# Designing a minibinder against a plasmid stabilization system protein

The target is a plasmid stabilization system protein from an unclassified Erysipelotrichaceae bacterium, or possibly one domain of it. The binding site is a helical surface that mixes hydrophobic side chains with acidic and other polar ones.

Target sequence: MAKNYSYSYVEAYYEYFVNYDFYLIEKGYSTEKSNRIQKKIEKIIEENLVLYPDMFELAKGSKTIRKFTVEDHIIYYKVNHEQKEIYILHVQQDRQNRFI

Starting binder, 93 residues: SRRAEARAELDRLVRSGFTAVLRAIRYYRENNLSPDDIRELEVAFFLVRRMSRSSKLAFLALARARGLAPDSFVDILGDDGADIVREFERRRR

Here is the predicted structure of the unmutated complex.
């Protein structure tokens, strides 16, 4: 039986959401939205992407990097088909580049 | 005023992000804190304690990647710090 793909998050992914939480705290908002968004992303990766790693479109101008969106957050990833590995690379805010 | 200064410090740390928080926590470990170091540490603890659970787990992953023991952060993660560290270690199995 063929194995599902493995996945890993690079530091930039984690750093985005730590900084997103810092941004929300500075604005006086709850961080519940960040927690919910992160759980949605994790679910997509763990349940769908590991079965169908090529299911999402290529990022503009890339031959290897793919992207998907959860609410206002664009998640970039790439696939190593030889090793059956998925690398979650970073996240970008879709509507505004509001925080650094 | 004191409130305006604290807000300015928070704004600076938010712009500096994760690296600035780690530097402030390192000052905590060193025990030779100036008054400016103590203020920076208080802002860093405020940020860390108020992160979402998912972001606290991400913070531990970043800390581990830099060679820091996750269990050394139990007291700054907030009331559920021990539970969060246990969850982090469970996920790494």
């Amino acid at each position: 039986m063929a194995k599902n793909y493995s996945y890993s998050y690079v530091e930039a992914y984690y750093e985005y959401f730590v900084n997103y939480d810092f941004y929300l705290i500075e604005k006086g908002y709850s961080t519940e939205k960040s927690n919910r968004i992160q759980k949605k992303i994790e679910k997509i990766i763990e349940e769908n992407l590991v079965l169908y790693p090529d299911m999402f479109e290529l990022a503009k101008g890339s031959k290897t990097i793919r992207k998907f969106t959860v609410e206002d957050h664009i998640i970039y990833y790439k696939v190593n088909h030889e090793q059956k590995e998925i690398y979650i690379l970073h996240v970008q805010q879709d509507r505004q580049n509001r925080f650094i | 005023s004191r409130r305006a200064e604290a807000r300015a410090e928070l704004d600076r740390l938010v712009r500096s992000g994760f690296t600035a928080v780690l530097r402030a926590i390192r000052y905590y470990r060193e025990n030779n804190l100036s008054p400016d170091d103590i203020r920076e540490l208080e802002v860093a603890f405020f940020l860390v304690r108020r992160m979402s659970r998912s972001s606290k787990l991400a913070f531990l992953a970043l800390a581990r990647a830099r060679g820091l023991a996750p269990d050394s952060f139990v007291d700054i993660l907030g009331d559920d710090g021990a539970d969060i560290v246990r969850e982090f270690e469970r996920r790494r199995r």

On the target, Tyr14, Val18, Phe22 and Ile25 provide hydrophobic surface. Around them lie the acidic Glu11, Glu15, Asp21, Glu26 and Glu42, and the polar Asn19, Thr31, Asn35 and Gln38.

Each design below makes substitutions in the binder and is compared with the working design, the best so far. All structures and changes in binding are computed predictions, not measurements.

## 1. D11T and V14H

How does the binder fare with D11T and V14H, both in helix 1?

Result: It ranks far worse and cannot be placed reliably on the target. Binder Asp11 sits near target Glu26, so threonine would remove a repulsion. Binder Val14, however, rests against target Phe22 and Glu26, where a larger, more polar histidine may fit poorly. The two effects cannot be separated.

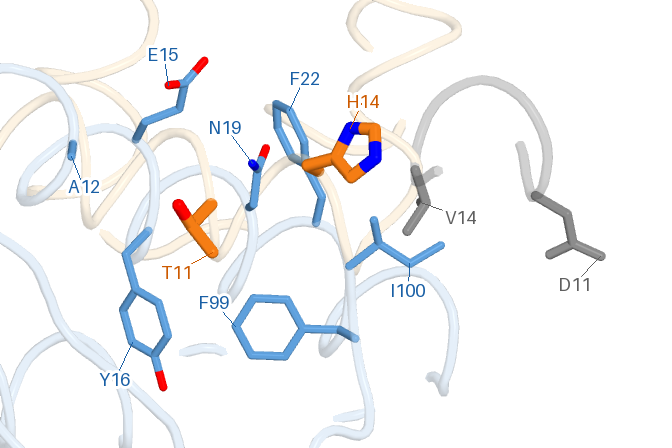
V14H and D11T laid onto the earlier pose near target Glu15, Asn19 and Phe22, with old side chains gray, new ones orange and target residues blue. Throughout, dashed lines are the polar contacts of just the one model drawn; some don't hold up in repeat predictions, and the text doesn't count them.

## 2. R50F and F59W

What follows from R50F in helix 3 and F59W in helix 4?

Result: The predicted loss is large, and the binding pose becomes uncertain. Binder Arg50 lies against target Ile25 and makes a backbone hydrogen bond with target Thr31, while binder Phe59 only grazes target Val18. Either new ring might crowd the interface.

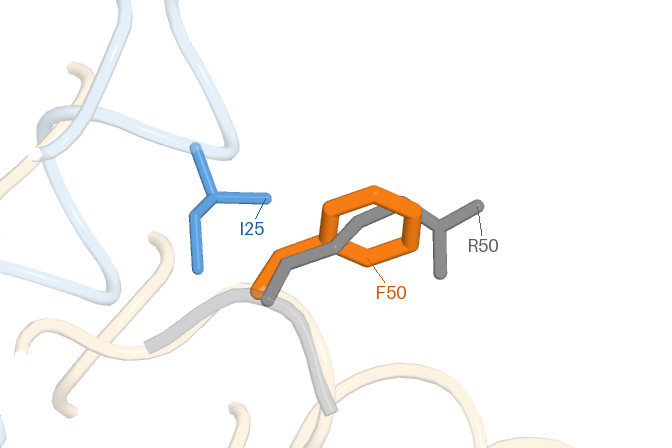
R50F laid onto the earlier pose beside target Ile25.

## 3. S52D and R92E

What do S52D, in the loop before helix 4, and R92E, in helix 6, do?

Result: This design is far inferior by the score, with no dependable pose. Binder Ser52 hydrogen-bonds to target Asp21 and Thr31 and touches Asn35. Aspartate would set a negative charge beside that of Asp21, a plausible cause. Binder Arg92 has no lasting contact, though reversing its charge could also matter near an acidic site.

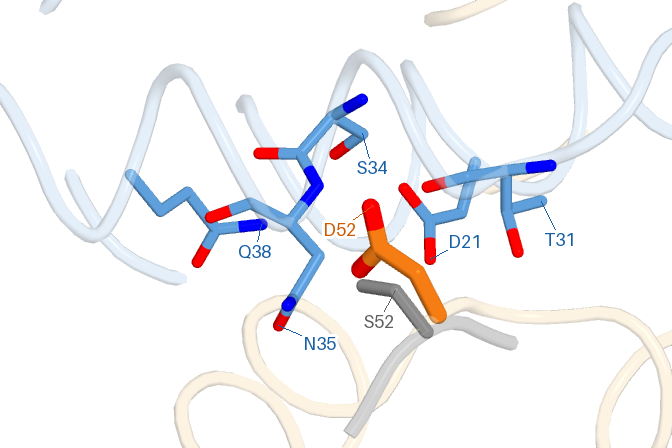
S52D laid onto the earlier pose among target Asp21, Thr31 and Asn35.

## 4. T19H and A58M

How do T19H in helix 2 and A58M in helix 4 affect the ranking?

Result: The design ranks far worse, and its placement is doubtful. Binder Thr19 only brushes target Glu15, whereas binder Ala58 sits against target Tyr14. Both substitutions add bulk, and the space beside that ring may suit a methyl group better than methionine.

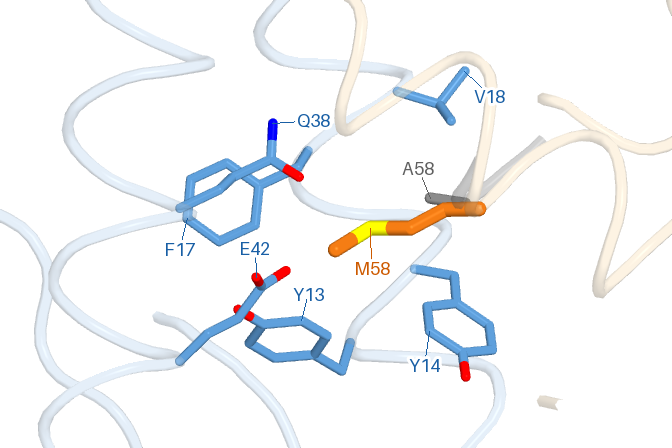
A58M with target Tyr14, Phe17, Val18 and Gln38.

## 5. S52Y and L62I

What happens with S52Y in the loop and L62I in helix 4?

Result: A large loss is predicted, and no convincing complex emerges. Tyrosine keeps a hydroxyl but holds it too far out to copy binder Ser52's bond to target Asp21. Binder Leu62 spans target Glu11, Tyr14 and Glu15, and isoleucine's different branching could disturb that fit.

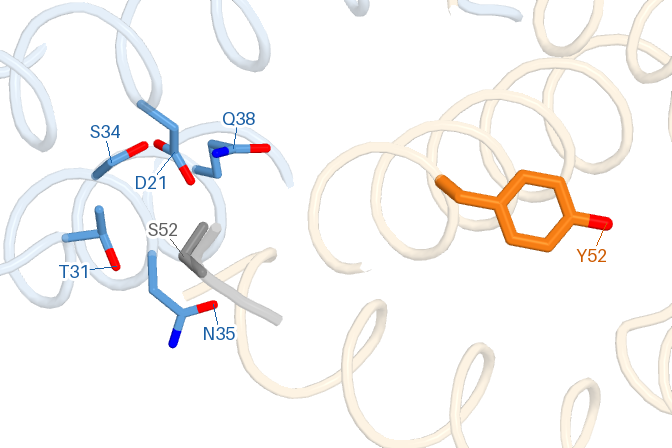
S52Y laid onto the earlier pose near target Asp21, Thr31 and Asn35.

## 6. L47I and A61V

Where do L47I in helix 3 and A61V in helix 4 leave the binder?

Result: It ranks far worse, without a trustworthy pose. Binder Leu47 nestles against target Phe22 and Ile25, and binder Ala61 against target Tyr14. Both replacements are hydrophobic but branch close to the backbone, which helices tend to disfavor. Shape may therefore be the problem.

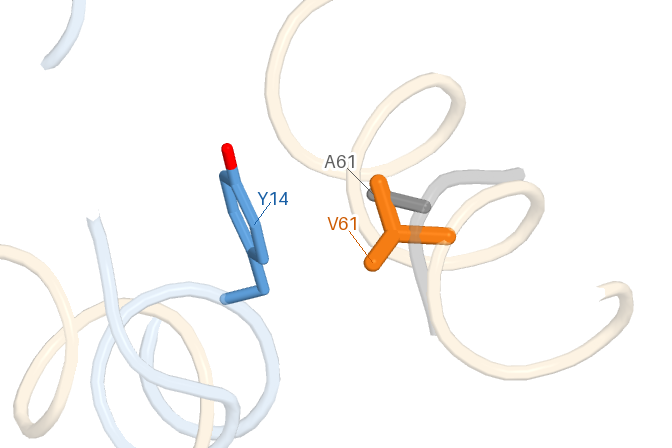
A61V laid onto the earlier pose beside target Tyr14.

## 7. L47M and R66Y

What comes of pairing L47M in helix 3 with R66Y in helix 4?

Result: The pair is far inferior by the score and leaves the docking unresolved. Methionine might imitate binder Leu47 against target Phe22 and Ile25, but uncharged tyrosine cannot keep binder Arg66's salt bridge with target Glu11. Either change could be responsible.

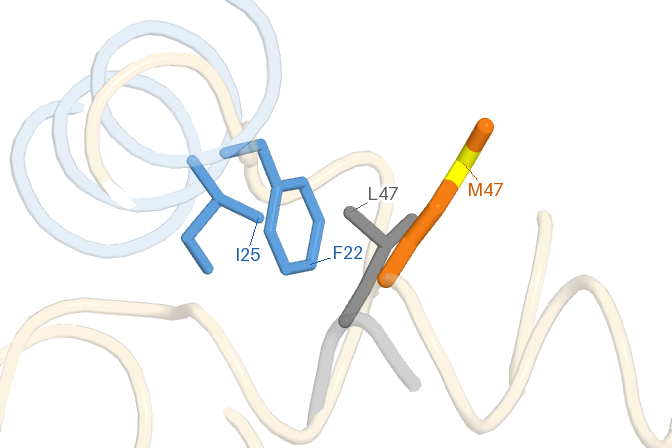
L47M laid onto the earlier pose beside target Phe22 and Ile25.

## 8. N31G and R50A

How does the binder respond to N31G in a loop and R50A in helix 3?

Result: It ranks better, and this becomes the working design. Binder Ala50 still meets target Ile25, although the position's backbone hydrogen bond with target Thr31 is gone. Elsewhere, binder Phe59 settles against target Val18, and binder Phe18 leaves target Glu15.

A short side chain at 50 may let the surfaces sit together more comfortably. Binder position 31 stays clear of the target before and after, but glycine could ease its loop's geometry, so the credit belongs to the pair.

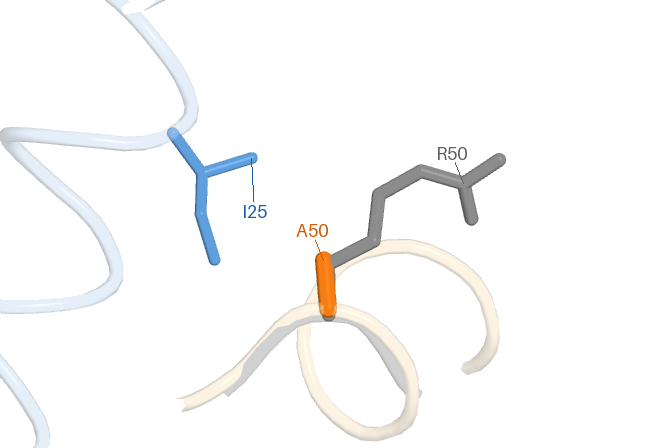
R50A beside target Ile25.

## 9. G17F and A50R

What is the effect of G17F, in the loop before helix 2, together with A50R?

Result: The predicted loss is large. Binder Gly17 skims target Asn19 and Phe22, but phenylalanine finds no stable contact, and the restored Arg50 touches target Ile25 just as alanine does. Binder Leu10 and Val14 leave target Glu26, and binder Phe18 loses its backbone bond to target Asn19. These losses near position 17 suggest that the loop needs glycine's flexibility, though arginine may contribute.

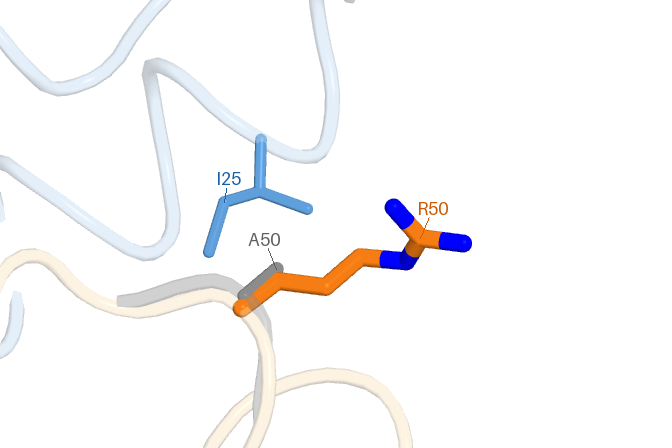
A50R beside target Ile25.

## 10. F18V and F46Y

What do F18V in helix 2 and F46Y in helix 3 bring?

Result: They bring a predicted gain, and both join the working design. Binder Phe18 touches target Val18. The smaller valine keeps that contact and the backbone bond to target Asn19, and also reaches target Glu15 and Phe22, perhaps by letting helix 2 sit closer. Binder Tyr46 lies against target Ile25 as phenylalanine does, so the contacts reveal no role for its hydroxyl. Neither substitution is tested alone.

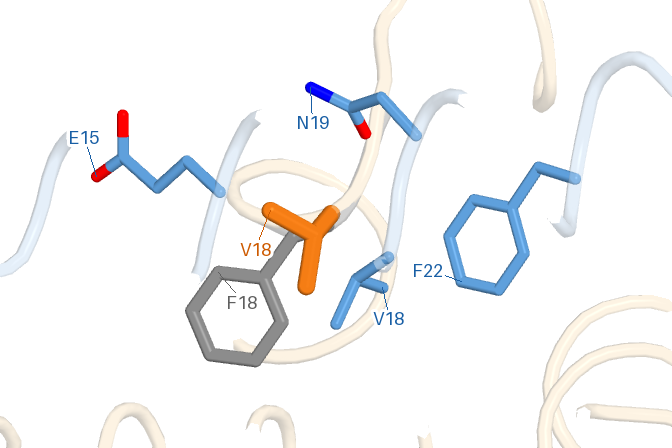
F18V with target Glu15, Val18, Asn19 and Phe22.

## 11. A58R and L62V

How do A58R and L62V, one turn apart in helix 4, fare?

Result: The design ranks far worse. Binder Arg58 stays against target Tyr14 and forms a salt bridge with target Glu42, but binder Arg91 loses its own bridge to that glutamate. The shorter Val62 keeps target Tyr14 and Glu15 but misses Glu11, and binder Val18 parts from target Phe22. The new bridge seems merely to replace an old one while packing suffers.

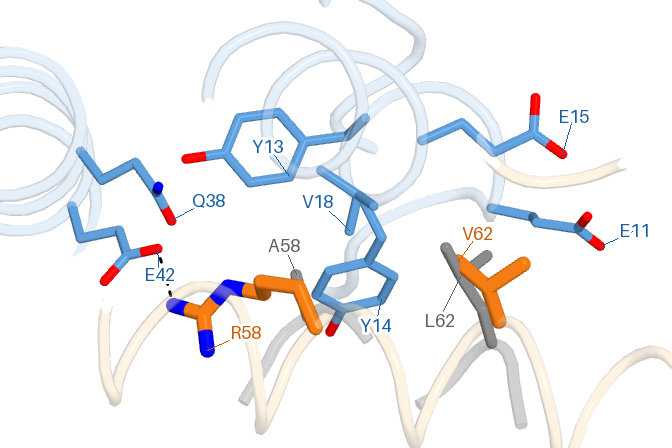
L62V and A58R with target Glu11, Tyr14, Glu15 and Glu42.

## 12. L47Q and A61D

What happens when L47Q is combined with A61D?

Result: The combination is far inferior by the score, and its pose is unreliable. Binder Leu47 covers target Phe22 and Ile25, and binder Ala61 adjoins target Tyr14. Burying an amide or a charge against such surfaces usually carries a cost, which may explain the loss.

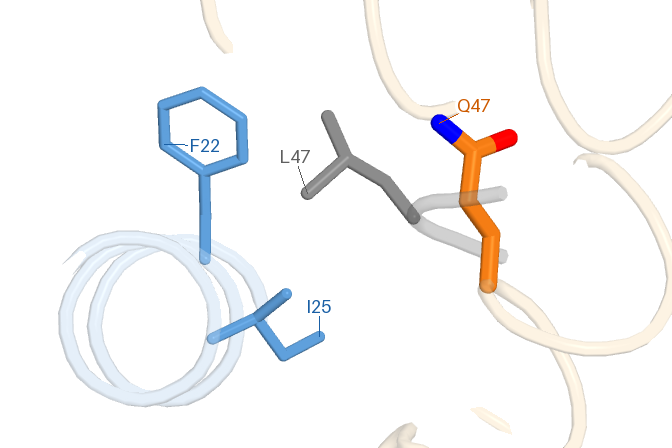
L47Q beside target Phe22 and Ile25.

## 13. A50N and R53H

What follows from A50N in helix 3 and R53H in helix 4?

Result: The ranking is essentially unchanged, and the working design stays as it is. Binder Asn50 maintains the contact with target Ile25, and His53, like Arg53, only grazes target Asn35. Position 50 appears to tolerate a modest polar side chain as well as alanine.

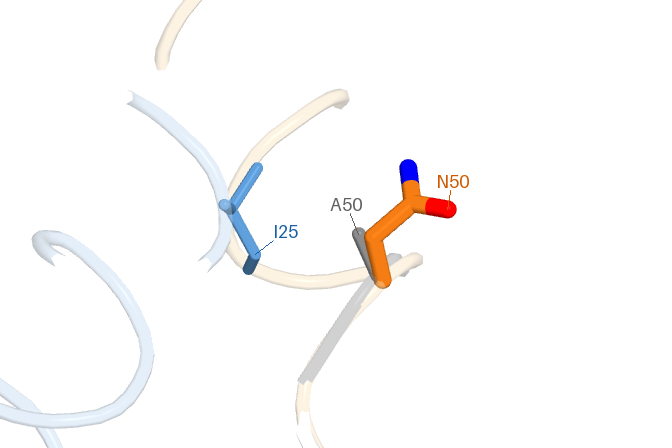
A50N beside target Ile25.

## 14. L47A and S52M

How does the binder fare with L47A and S52M?

Result: It ranks far worse, with no credible placement. Alanine removes most of the side chain that binder Leu47 presents to target Phe22 and Ile25. Methionine lacks the hydroxyl that binder Ser52 offers target Asp21. Every replacement tried at either position accompanies a large loss, although always alongside a second substitution.

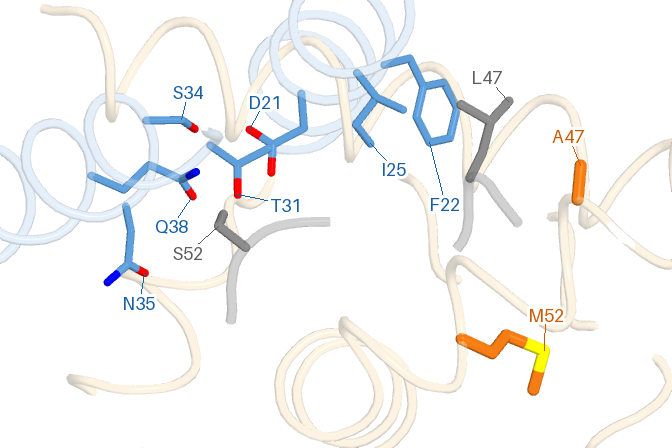
S52M and L47A laid onto the earlier pose near target Asp21, Phe22, Ile25 and Asn35.

## 15. Y46F and S55V

What do Y46F in helix 3 and S55V in helix 4 do?

Result: A large loss is predicted, and the pose is left in doubt. Binder Ser55 hydrogen-bonds to target Asp21, Gln38 and the backbone of Phe17, a role valine's side chain cannot fill. That is a likely cause, but Y46F also removes a hydroxyl from the ring beside target Ile25.

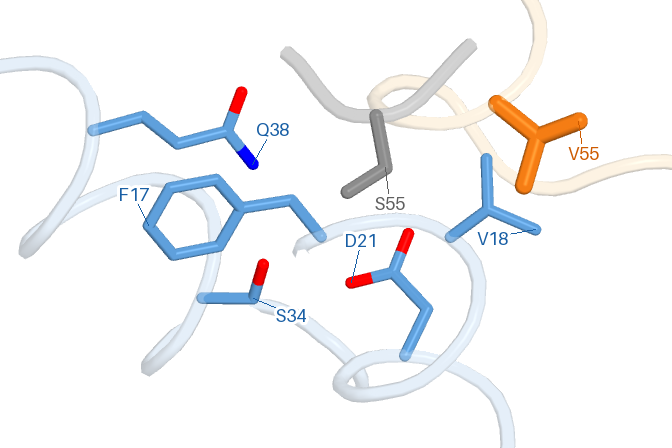
S55V among target Phe17, Asp21 and Gln38.

## 16. G17M and L62A

Where do G17M and L62A place the design?

Result: It falls far below the working design by the score and has no settled pose. Methionine may restrict the binder's loop near target Asn19 and Phe22, as phenylalanine may in design 9. Alanine is probably too short to cover target Glu11, Tyr14 and Glu15 as binder Leu62 does.

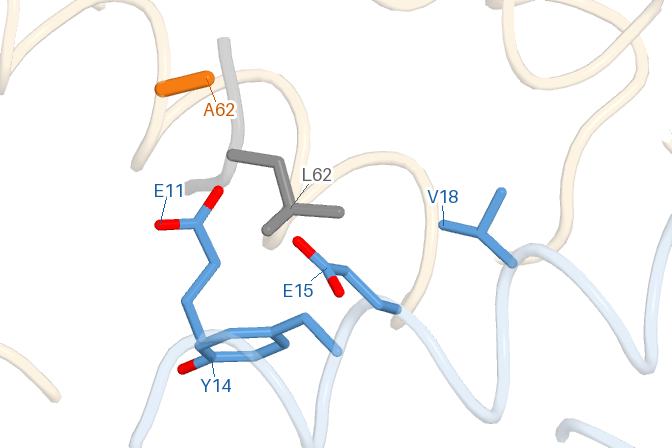
L62A with target Glu11, Tyr14, Glu15 and Val18.

## 17. Y46F and A65R

What comes of Y46F together with A65R in helix 4?

Result: The design ranks far worse. Binder Ala65 brushes target Glu11, yet arginine forms no lasting contact despite its opposite charge. Binder Phe46 no longer holds target Ile25, and binder Val18, Ser52 and Ser54 lose their packing with target Phe22, Thr31 and Asn35, respectively. The binder seems to shift, but the contacts do not show which substitution moves it.

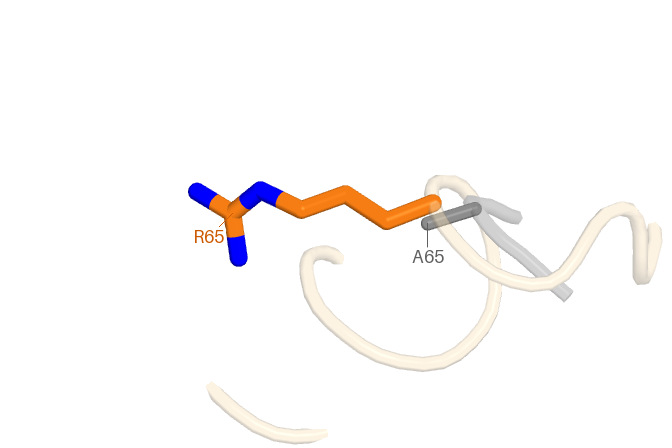
A65R, with the old binder laid onto the new pose and no target residue close enough to be drawn.

## 18. Y46F and R66P

What is the effect of Y46F paired with R66P in helix 4?

Result: The predicted loss is large, and the complex is uncertain. Binder Arg66 forms salt bridges with target Glu11 and Glu15. Proline cannot make them and may also distort the helix. Y46F recurs in designs 15, 17 and 18, which hints that tyrosine matters, but it is never isolated, and the starting binder docks with Phe46.

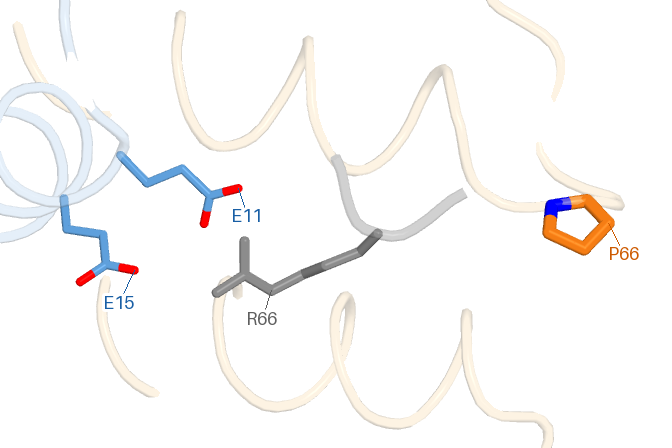
R66P laid onto the earlier pose near target Glu11 and Glu15.

## 19. L62M and R91L

How do L62M in helix 4 and R91L in helix 6 affect the binder?

Result: It ranks worse. Binder Met62 preserves the contacts with target Glu11, Tyr14 and Glu15, but Leu91 gives up the salt bridge with target Glu42. Binder Ser55 gains a contact with target Val18, while binder Ser52 leaves target Thr31 and binder Arg66 loses its bridge to target Glu15. The lost charge pairs plausibly explain the decline, though methionine may play a part.

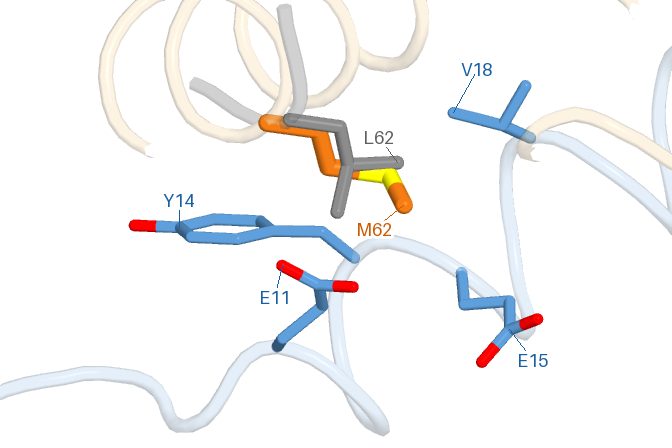
L62M with target Glu11, Tyr14, Glu15 and Val18.

## The final design

The overall best is design 10, which carries F18V, N31G, F46Y and R50A. It ranks far better than the starting binder, and its interface is predicted with confidence.

Final sequence: SRRAEARAELDRLVRSGVTAVLRAIRYYREGNLSPDDIRELEVAFYLVRAMSRSSKLAFLALARARGLAPDSFVDILGDDGADIVREFERRRR

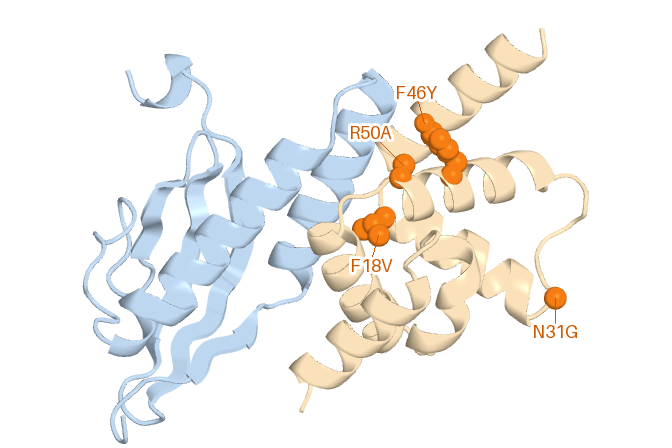
The final complex, with the target pale blue, the binder pale orange and the side chains that differ from the start as orange spheres.

## What this target wants from a binder

The predictions favor closely fitted, mostly hydrophobic side chains over the target's Val18, Phe22 and Ile25. The binder supplies Val14, Val18, Val21, Tyr46, Leu47, Met51 and Phe59, with a small residue at 50. Against target Tyr14, the favored arrangement is alanine at binder positions 58 and 61 and leucine at 62.

Small hydrogen-bonding side chains suit the polar patch, where binder Ser52, Ser54 and Ser55 engage target Asp21, Asn35 and Gln38. Positive charge suits the acidic rim, with binder Arg66 pairing with target Glu11 and Glu15, and binder Arg91 with target Glu42.

The predictions argue against adding bulk at binder positions 17, 50, 52 and 58, reshaping Leu47, shortening Leu62, replacing the interface serines or removing those arginines. Because every substitution is tested with a partner, these preferences remain inferences about modelled binding.